# Substitutions in a minibinder against a CENP-V/GFA domain-containing protein

The target is a CENP-V/GFA domain-containing protein from Sphingomonadales.

Target sequence: MNSALSATCHCGAVGITIPAAPDYLNDCNCSLCVTRGGLWGYFSPADVTISGETHGYIRADLKQAALSTHWCAHCGSTTHWTALDPAYDRMGVNMRLFDPAAYARVEIRPIDGRSWEG

Starting minibinder: GKKMTKKEMKELVDAHMREIVEELLERLGLSPSDPDALRRISRAMTRDSDGYDRLYRIAAKKYGKEVARSFEERMKIEAFFKAKEILEELR

Backbone model:
């Protein structure tokens, strides 16, 4: 039986609730992810609750950008990413916002996002 | 280690997504013309062993598990775009 997990950005203005620890974490090496420091858990957007104001960035260097990557509008903590097409039933949550104990045993998968830039 | 090129990933997605989408439409009782079809297909791809997991298994057999894992999340995005194209064609 799994319990929902909650976290906030550093200043507390953005809150995120997920239904359980994710099955794995994505440690992406693309040029954006390395600068944002995100460690991504994947969920359906319907299962994630986000409160508070965030800003989004759509990769300006890509011909066909698919995602918007977000951070707290106040403290800048990286929070989540969402797909530009709302029909895509996946999103990423930055698990670094959560207590490290919540993901301590979760497999981390290195993802070669760098090879897909351009 | 070897990498999967953009062309190779697109070819793998192109070769298999039509069958996956058609099977999911039938299982879900879903018309390609349903305005919610793409979202429901995308959700089913995540939850069904014959969705994204099927593509991963094909890639892993051809390129090895390490390579398939490192490109798996991009492959899901490419599969989503292909599913969108396929639904438009089936309407």
């Amino acid at each position: 039986m799994n319990s929902a997990l909650s976290a906030t950005c550093h200043c507390g203005a953005v809150g995120i609730t997920i239904p359980a620890a994710p099955d794995y974490l994505n440690d992406c090496n693309c040029s954006l992810c390395v600068t944002r420091g995100g460690l991504w858990g994947y969920f359906s957007p319907a299962d994630v609750t986000i409160s508070g104001e965030t800003h989004g960035y759509i990769r300006a260097d890509l011909k066909q950008a698919a995602l918007s990557t977000h951070w707290c509008a106040h403290c800048g903590s990286t929070t989540h990413w969402t797909a530009l097409d709302p029909a895509y039933d996946r999103m990423g949550v930055n698990m670094r916002l959560f207590d490290p104990a919540a993901y301590a045993r979760v497999e981390i998968r290195p993802i070669d996002g760098r090879s897909w830039e351009g | 280690g070897k990498k999967m090129t953009k062309k190779e990933m697109k070819e793998l997605v192109d070769a298999h997504m039509r069958e996956i989408v058609e099977e999911l439409l039938e299982r879900l009782g879903l018309s390609p013309s349903d305005p919610d079809a793409l979202r429901r297909i995308s959700r089913a791809m995540t939850r069904d062993s014959d969705g994204y997991d099927r593509l991963y298994r094909i890639a892993a057999k051809k390129y090895g598990k390490e390579v398939a894992r490192s490109f798996e999340e991009r492959m899901k995005i490419e599969a989503f775009f292909k599913a969108k194209e396929i639904l438009e064609e089936l309407r």

Every structure here is a model, and every verdict on binding comes from a computed assessment of the interface, not from a measurement.

Round 1. The binder takes K to L at position 3 and T to F at position 5, and predicted binding is essentially unchanged. In the opening loop, K3 gives up a salt bridge to target D112 and a hydrogen bond to S115, while F5 only grazes target W116, as the threonine did. These loop contacts appear dispensable. The starting sequence remains the working design.

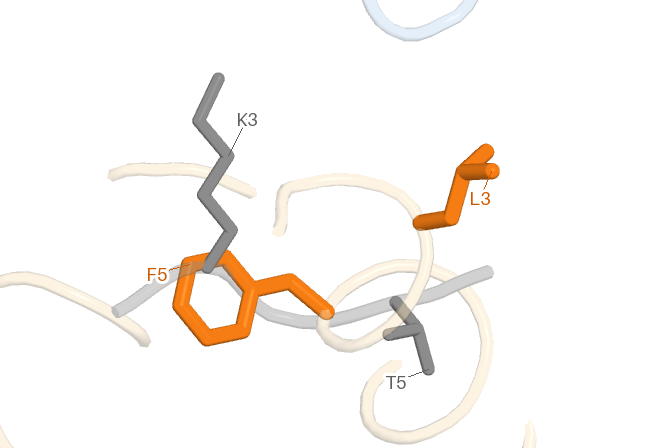
Binder substitutions K to L at position 3 and T to F at position 5, with the old binder laid onto the new pose, old side chains gray and new ones orange; target residues, blue in close-ups, are too distant to be drawn here. The close-ups each come from a single predicted structure, whose polar contacts are dashed; the text counts only contacts that most of the models share.

Round 2. With R to Q at position 39 and R to A at position 69, the binder scores below the working design. Q39, in helix 2, still rests on target A87. In helix 4, R69 lay against target R109 despite their like charges; alanine removes the repulsion but also the packing, and merely brushes target I111. That lost contact may be the cost, though either substitution could contribute. Neither is kept.

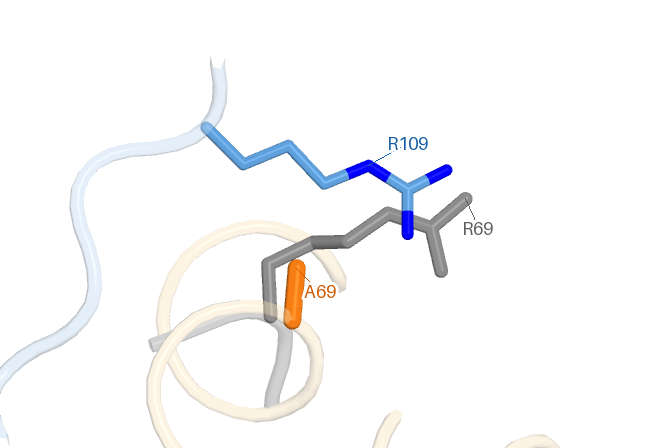
R to A at binder position 69, with target R109.

Round 3. Pairing R to N at position 69 with F to L at position 81 is computed to be favorable. N69 keeps the packing against target R109 and replaces the like-charge pairing with a hydrogen bond, a plausible source of the gain. Binder E73 also settles against target R90. Further along helix 4, L81 loses the phenylalanine's contacts with target Q64 and A66, which seem expendable. This becomes the working design.

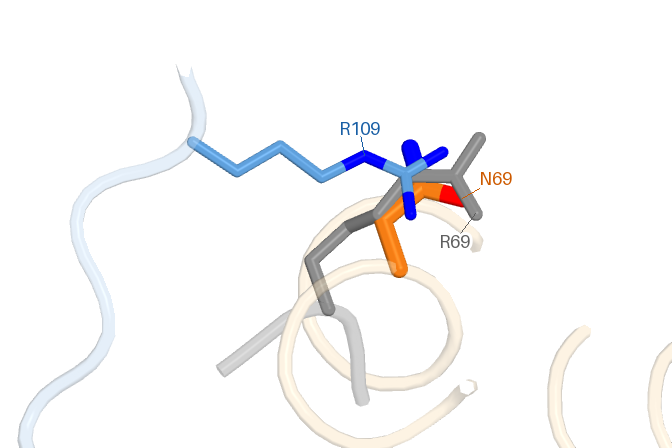
R to N at binder position 69, with target R109.

Round 4. Next come L to Q at position 38 and R to T at position 47, both in helix 2, and the modelled interface deteriorates sharply. Q38 still meets target A87, but offers a polar amide to a methyl group. T47 loses what was only a glancing contact with target S44 and D89. Binder R39 and R43 stop packing on target A87 and D89, suggesting a less snug helix, although R43 regains its salt bridge to D89. The pair is dropped.

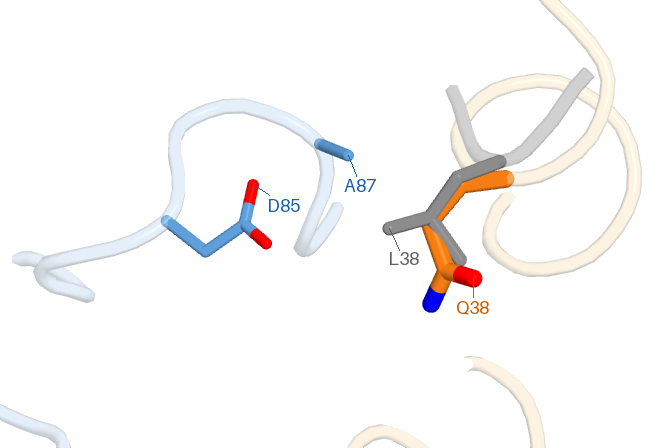
L to Q at binder position 38, with target D85 and A87.

Round 5. Substituting K to A at position 6 and R to K at position 74 leaves predicted binding about where it was. In helix 1, alanine gives up both packing on target W116 and a hydrogen bond to its backbone. K74, in helix 4, still lies against W116, and binder K3 recovers its salt bridge to target D112. K6 looks unnecessary in this setting, but the working design stands.

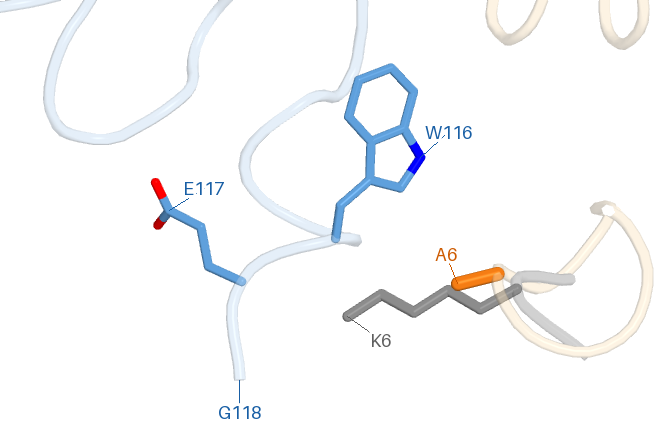
K to A at binder position 6, with target W116, E117 and G118.

Round 6. The combination of S to Y at position 42 and F to D at position 80 is computed to be strongly unfavorable. No reliable pose emerges, so only the old contacts can guide us. S42, in helix 2, hydrogen bonded to the backbone of target A87 and D89, where a tyrosine may not fit. F80, in helix 4, covered target D85, A87 and Y88; aspartate would remove that ring and bring a negative charge near D85. Both are discarded.

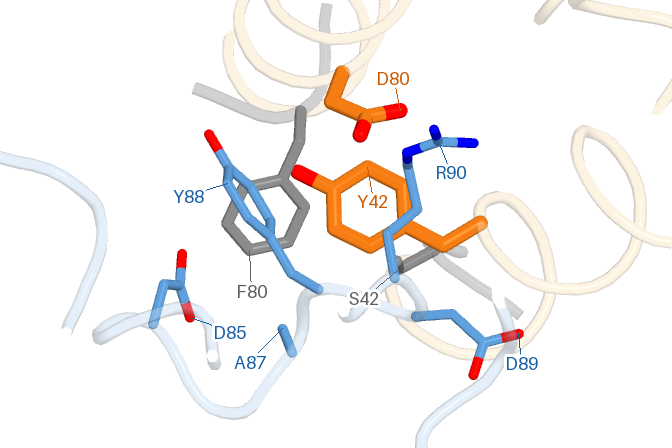
S to Y at binder position 42 and F to D at position 80, with target D85 and A87 through R90.

Round 7. With F to L at position 80 and K to E at position 84, predicted binding is greatly reduced. Again the model cannot place the binder with confidence. Leucine offers the target loop less surface than phenylalanine, and glutamate would turn the salt bridge from binder K84 to target D85 into a repulsion. Either could be damaging, and neither goes forward.

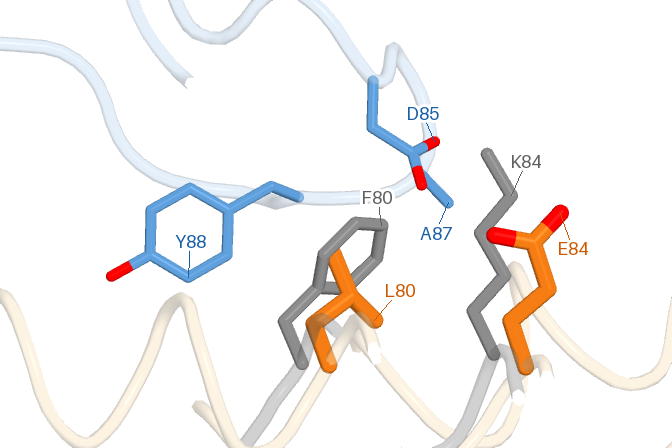
F to L at binder position 80 and K to E at position 84, with target D85, A87 and Y88.

Round 8. K to Q at position 76 and K to S at position 84, both in helix 4, together score below the working design. Q76 looks reasonable locally, keeping the packing on target R90 and trading a like-charge pairing for a hydrogen bond. However, S84 loses the salt bridge to target D85, and binder E73 no longer packs on R90. Those losses may outweigh the new bond. Both lysines stay.

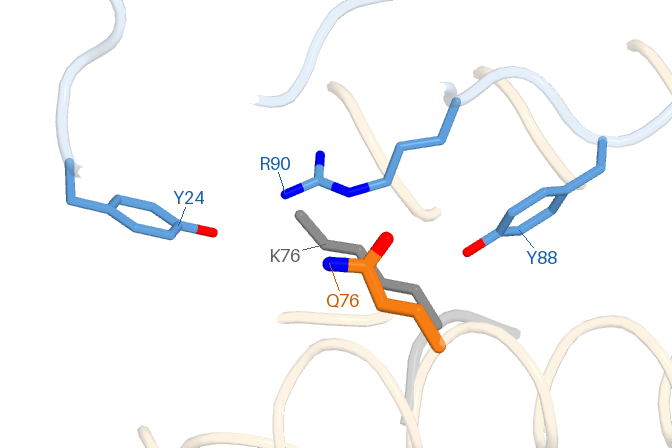
K to Q at binder position 76, with target Y24, Y88 and R90.

Round 9. The substitutions are S to R at position 49 and R to E at position 74, and the modelled interface is neither clearly better nor worse. Loop position 49 has no lasting target contact with either residue. E74 packs on target W116 just as arginine and lysine did, so the contact probably uses the side chain's aliphatic stem, whatever the charge at its tip. The working design is retained.

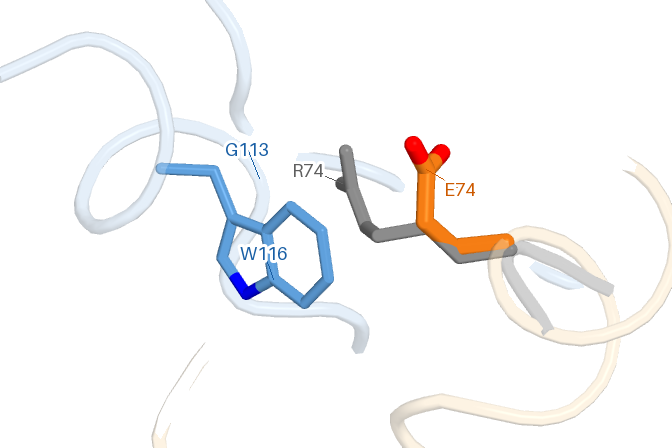
R to E at binder position 74, with target G113 and W116.

Round 10. With R to A at position 40 and N to K at position 69, predicted binding is improved. K69 still packs on target R109, hydrogen bonds to it through the binder backbone, and reaches target E107 for a salt bridge, which may offset the returning like charge. Position 40, in helix 2, has no stable target contact before or after. Yet nearby, binder T46 now packs on target Y88 and R90, and R43 pairs with target D89, so an indirect contribution from A40 is possible. Both substitutions enter the working design.

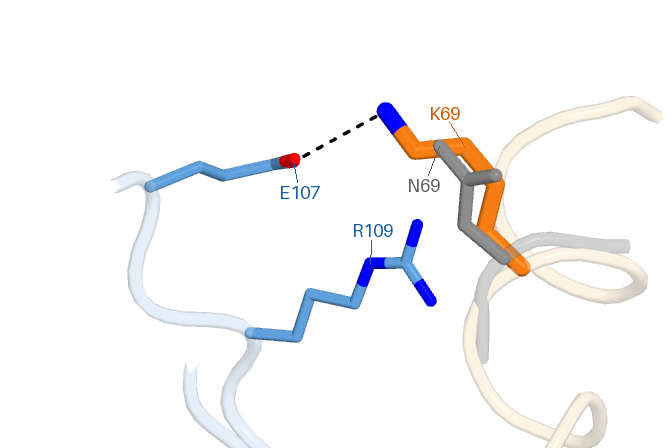
N to K at binder position 69, with target E107 and R109.

Round 11. Introducing K to R at position 69 and E to F at position 72 puts the binder far below the working design. R69 preserves the salt bridge to target E107 and the packing on R109, though not the backbone hydrogen bond. In the same helix, F72 abandons the glutamate's salt bridge to R109 and its hydrogen bond and packing with target Y24. That looks the larger loss, particularly as E72 probably helped balance the positive charges at binder position 69 and target R109. The pair is rejected.

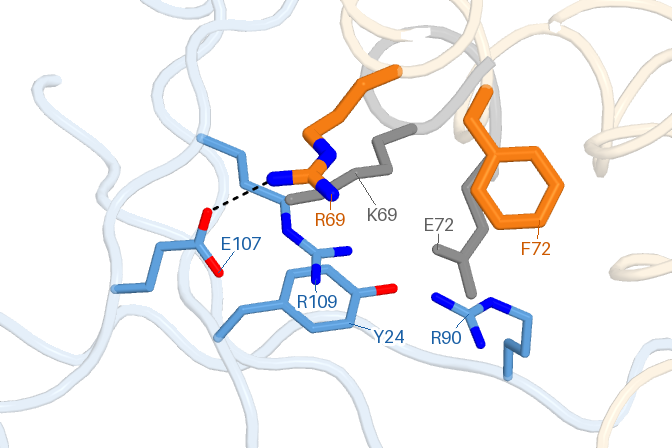
K to R at binder position 69 and E to F at position 72, with target Y24, R90, E107 and R109.

Round 12. For S to D at position 70 with K to S at position 76, the modelled interface deteriorates markedly. Both helix 4 residues find hydrogen bonds, D70 to the backbone of target D112 and S76 to target Y88. But the short serine no longer packs on target R90, and binder T46 loses its hold on target Y88, D89 and R90. The new bonds apparently cannot replace that fit, so neither substitution is kept.

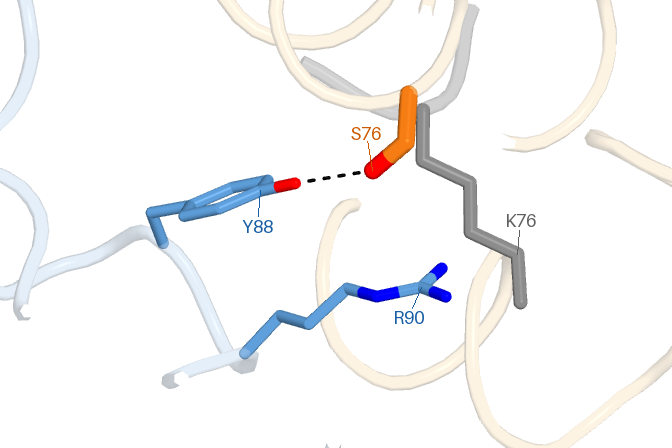
K to S at binder position 76, with target Y88 and R90.

Round 13. R to L at position 39 and S to W at position 42 are computed to be highly unfavorable together. L39 still touches target A87 but cannot make the arginine's hydrogen bond to the backbone of P86. W42 packs on target Y88 at the expense of the serine's bond to the D89 backbone. Binder R43 and T46 also lose packing, as though the bulky ring props helix 2 away from the loop. The working design is unaltered.

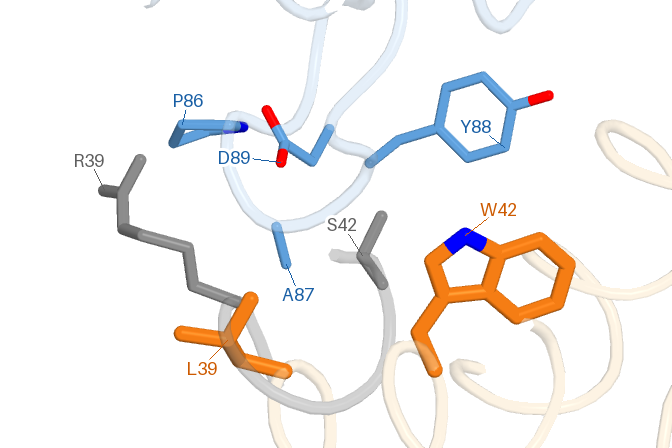
S to W at binder position 42 and R to L at position 39, with target P86 through D89.

Round 14. With S to N at position 42 and F to Y at position 80, predicted binding falls steeply. Y80 keeps the ring's packing and adds a hydrogen bond to target D85. N42 bonds to the backbone of target A87 instead of D89 and leans on Y88, while binder R39, R43 and T46 all lose packing. The resemblance to round 13 suggests that even asparagine is too large here, though the tyrosine cannot be cleared. Both are set aside.

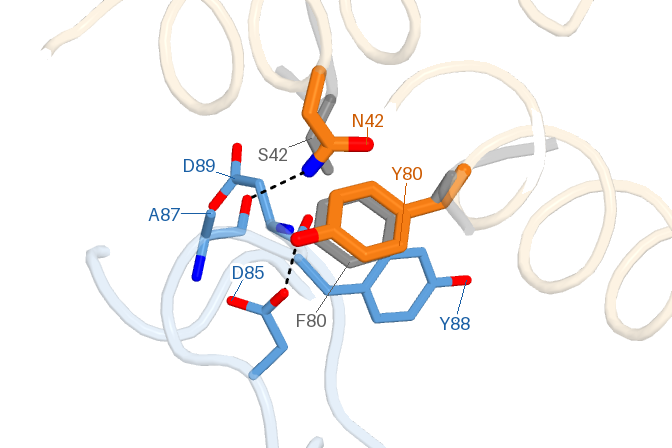
F to Y at binder position 80 and S to N at position 42, with target D85, A87, Y88 and D89.

Round 15. K to V at position 3, together with R to E at position 74, scores about level with the working design. V3 loses only a faint touch on target S115, and E74 again packs on target W116. Binder K6 loses its backbone hydrogen bond to W116 and M9 its packing there, with little apparent cost. This edge of the interface seems forgiving, but the substitutions are not adopted.

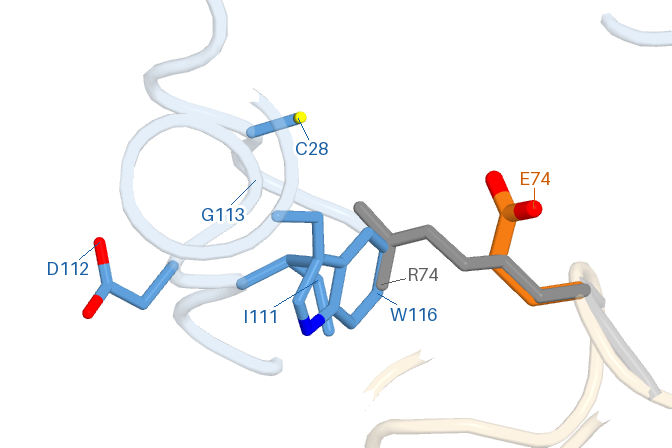
R to E at binder position 74, with target I111, D112, G113 and W116 among the residues drawn.

Round 16. After R to I at position 43 and F to L at position 80, the modelled interface is much poorer. In helix 2, I43 packs on target D89 but cannot form the salt bridge, and binder R47 loses its own to target D47. L80 reaches only target Y88, leaving D85 and A87 uncovered. Lost charge pairing and lost ring surface probably both count. The pair is not carried forward.

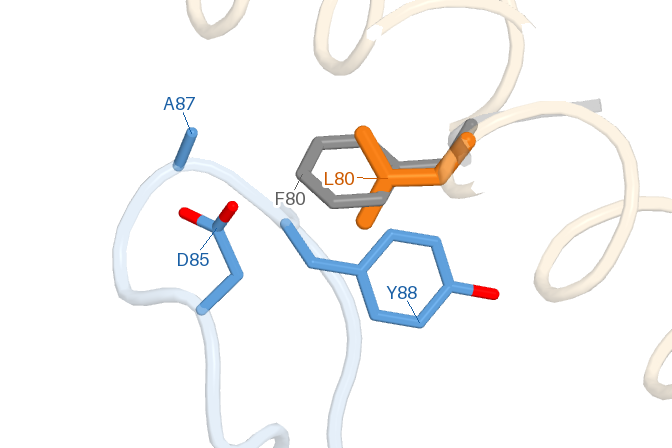
F to L at binder position 80, with target D85, A87 and Y88.

Round 17. The binder takes R to M at position 39 and E to R at position 73, and predicted binding is greatly reduced. M39 keeps contact with target A87 but loses the bond to the P86 backbone. E73, in helix 4, formed a salt bridge with target R90, hydrogen bonded to Y24, and packed on Y42 and R90. R73 instead lies against target W81 in a shifted pose, plausibly driven off by R90's positive charge. Neither substitution is retained.

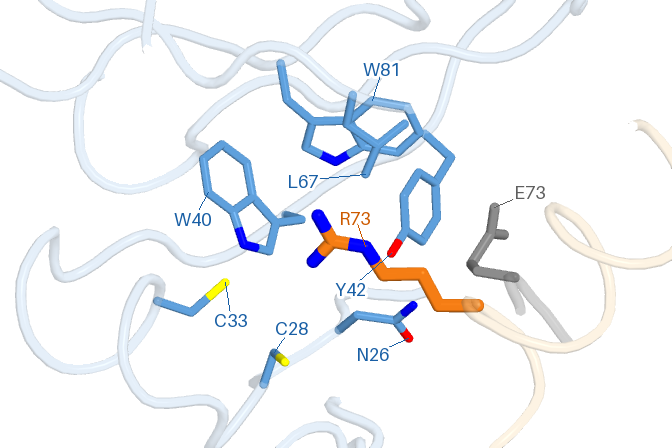
E to R at binder position 73, with target N26, Y42, L67 and W81 among the residues drawn.

The best design overall is the one from round 10, which scores far above the start and has a confidently predicted interface. Its net substitutions are R to A at position 40, R to K at position 69 and F to L at position 81.

Final sequence: GKKMTKKEMKELVDAHMREIVEELLERLGLSPSDPDALRAISRAMTRDSDGYDRLYRIAAKKYGKEVAKSFEERMKIEAFLKAKEILEELR

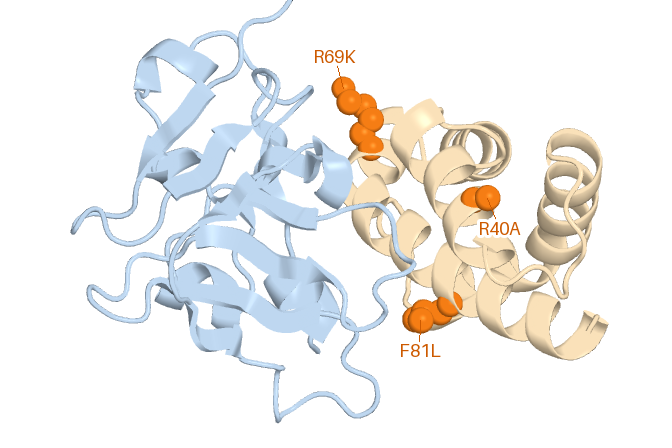
The final complex, with the target pale blue, the binder pale orange and side chains that differ from the start as orange spheres.

Because substitutions came in pairs, each position's preference is an inference. The predictions favor a binder whose helices 2 and 4 close around the target loop from D85 to R90. On helix 2, they favor leucine at 38 against target A87, a small serine at 42 bonding to the loop backbone, and arginines at 39, 43 and 47 for the target's P86 backbone, D89 and D47. Binder T46 sits against target Y88 and R90, and loses packing in many of the poorest variants.

On helix 4, they favor glutamates at 72 and 73 facing target R109, R90 and Y24, phenylalanine at 80 over the loop, and lysine at 84 beside target D85. Position 69 does best in the model with a lysine that packs on target R109 and reaches E107, and position 76 with a lysine lying along target R90. A nearby like charge can evidently be tolerated when packing and neighboring acidic groups accompany it.

Binder positions 3, 5, 6, 49 and 74 appear permissive, with little gained from changes around target W116. The predictions argue against enlarging position 42, shrinking the ring at 80, shortening 76, removing or reversing the paired charges at 43, 72, 73 and 84, and trading close packing for an extra hydrogen bond.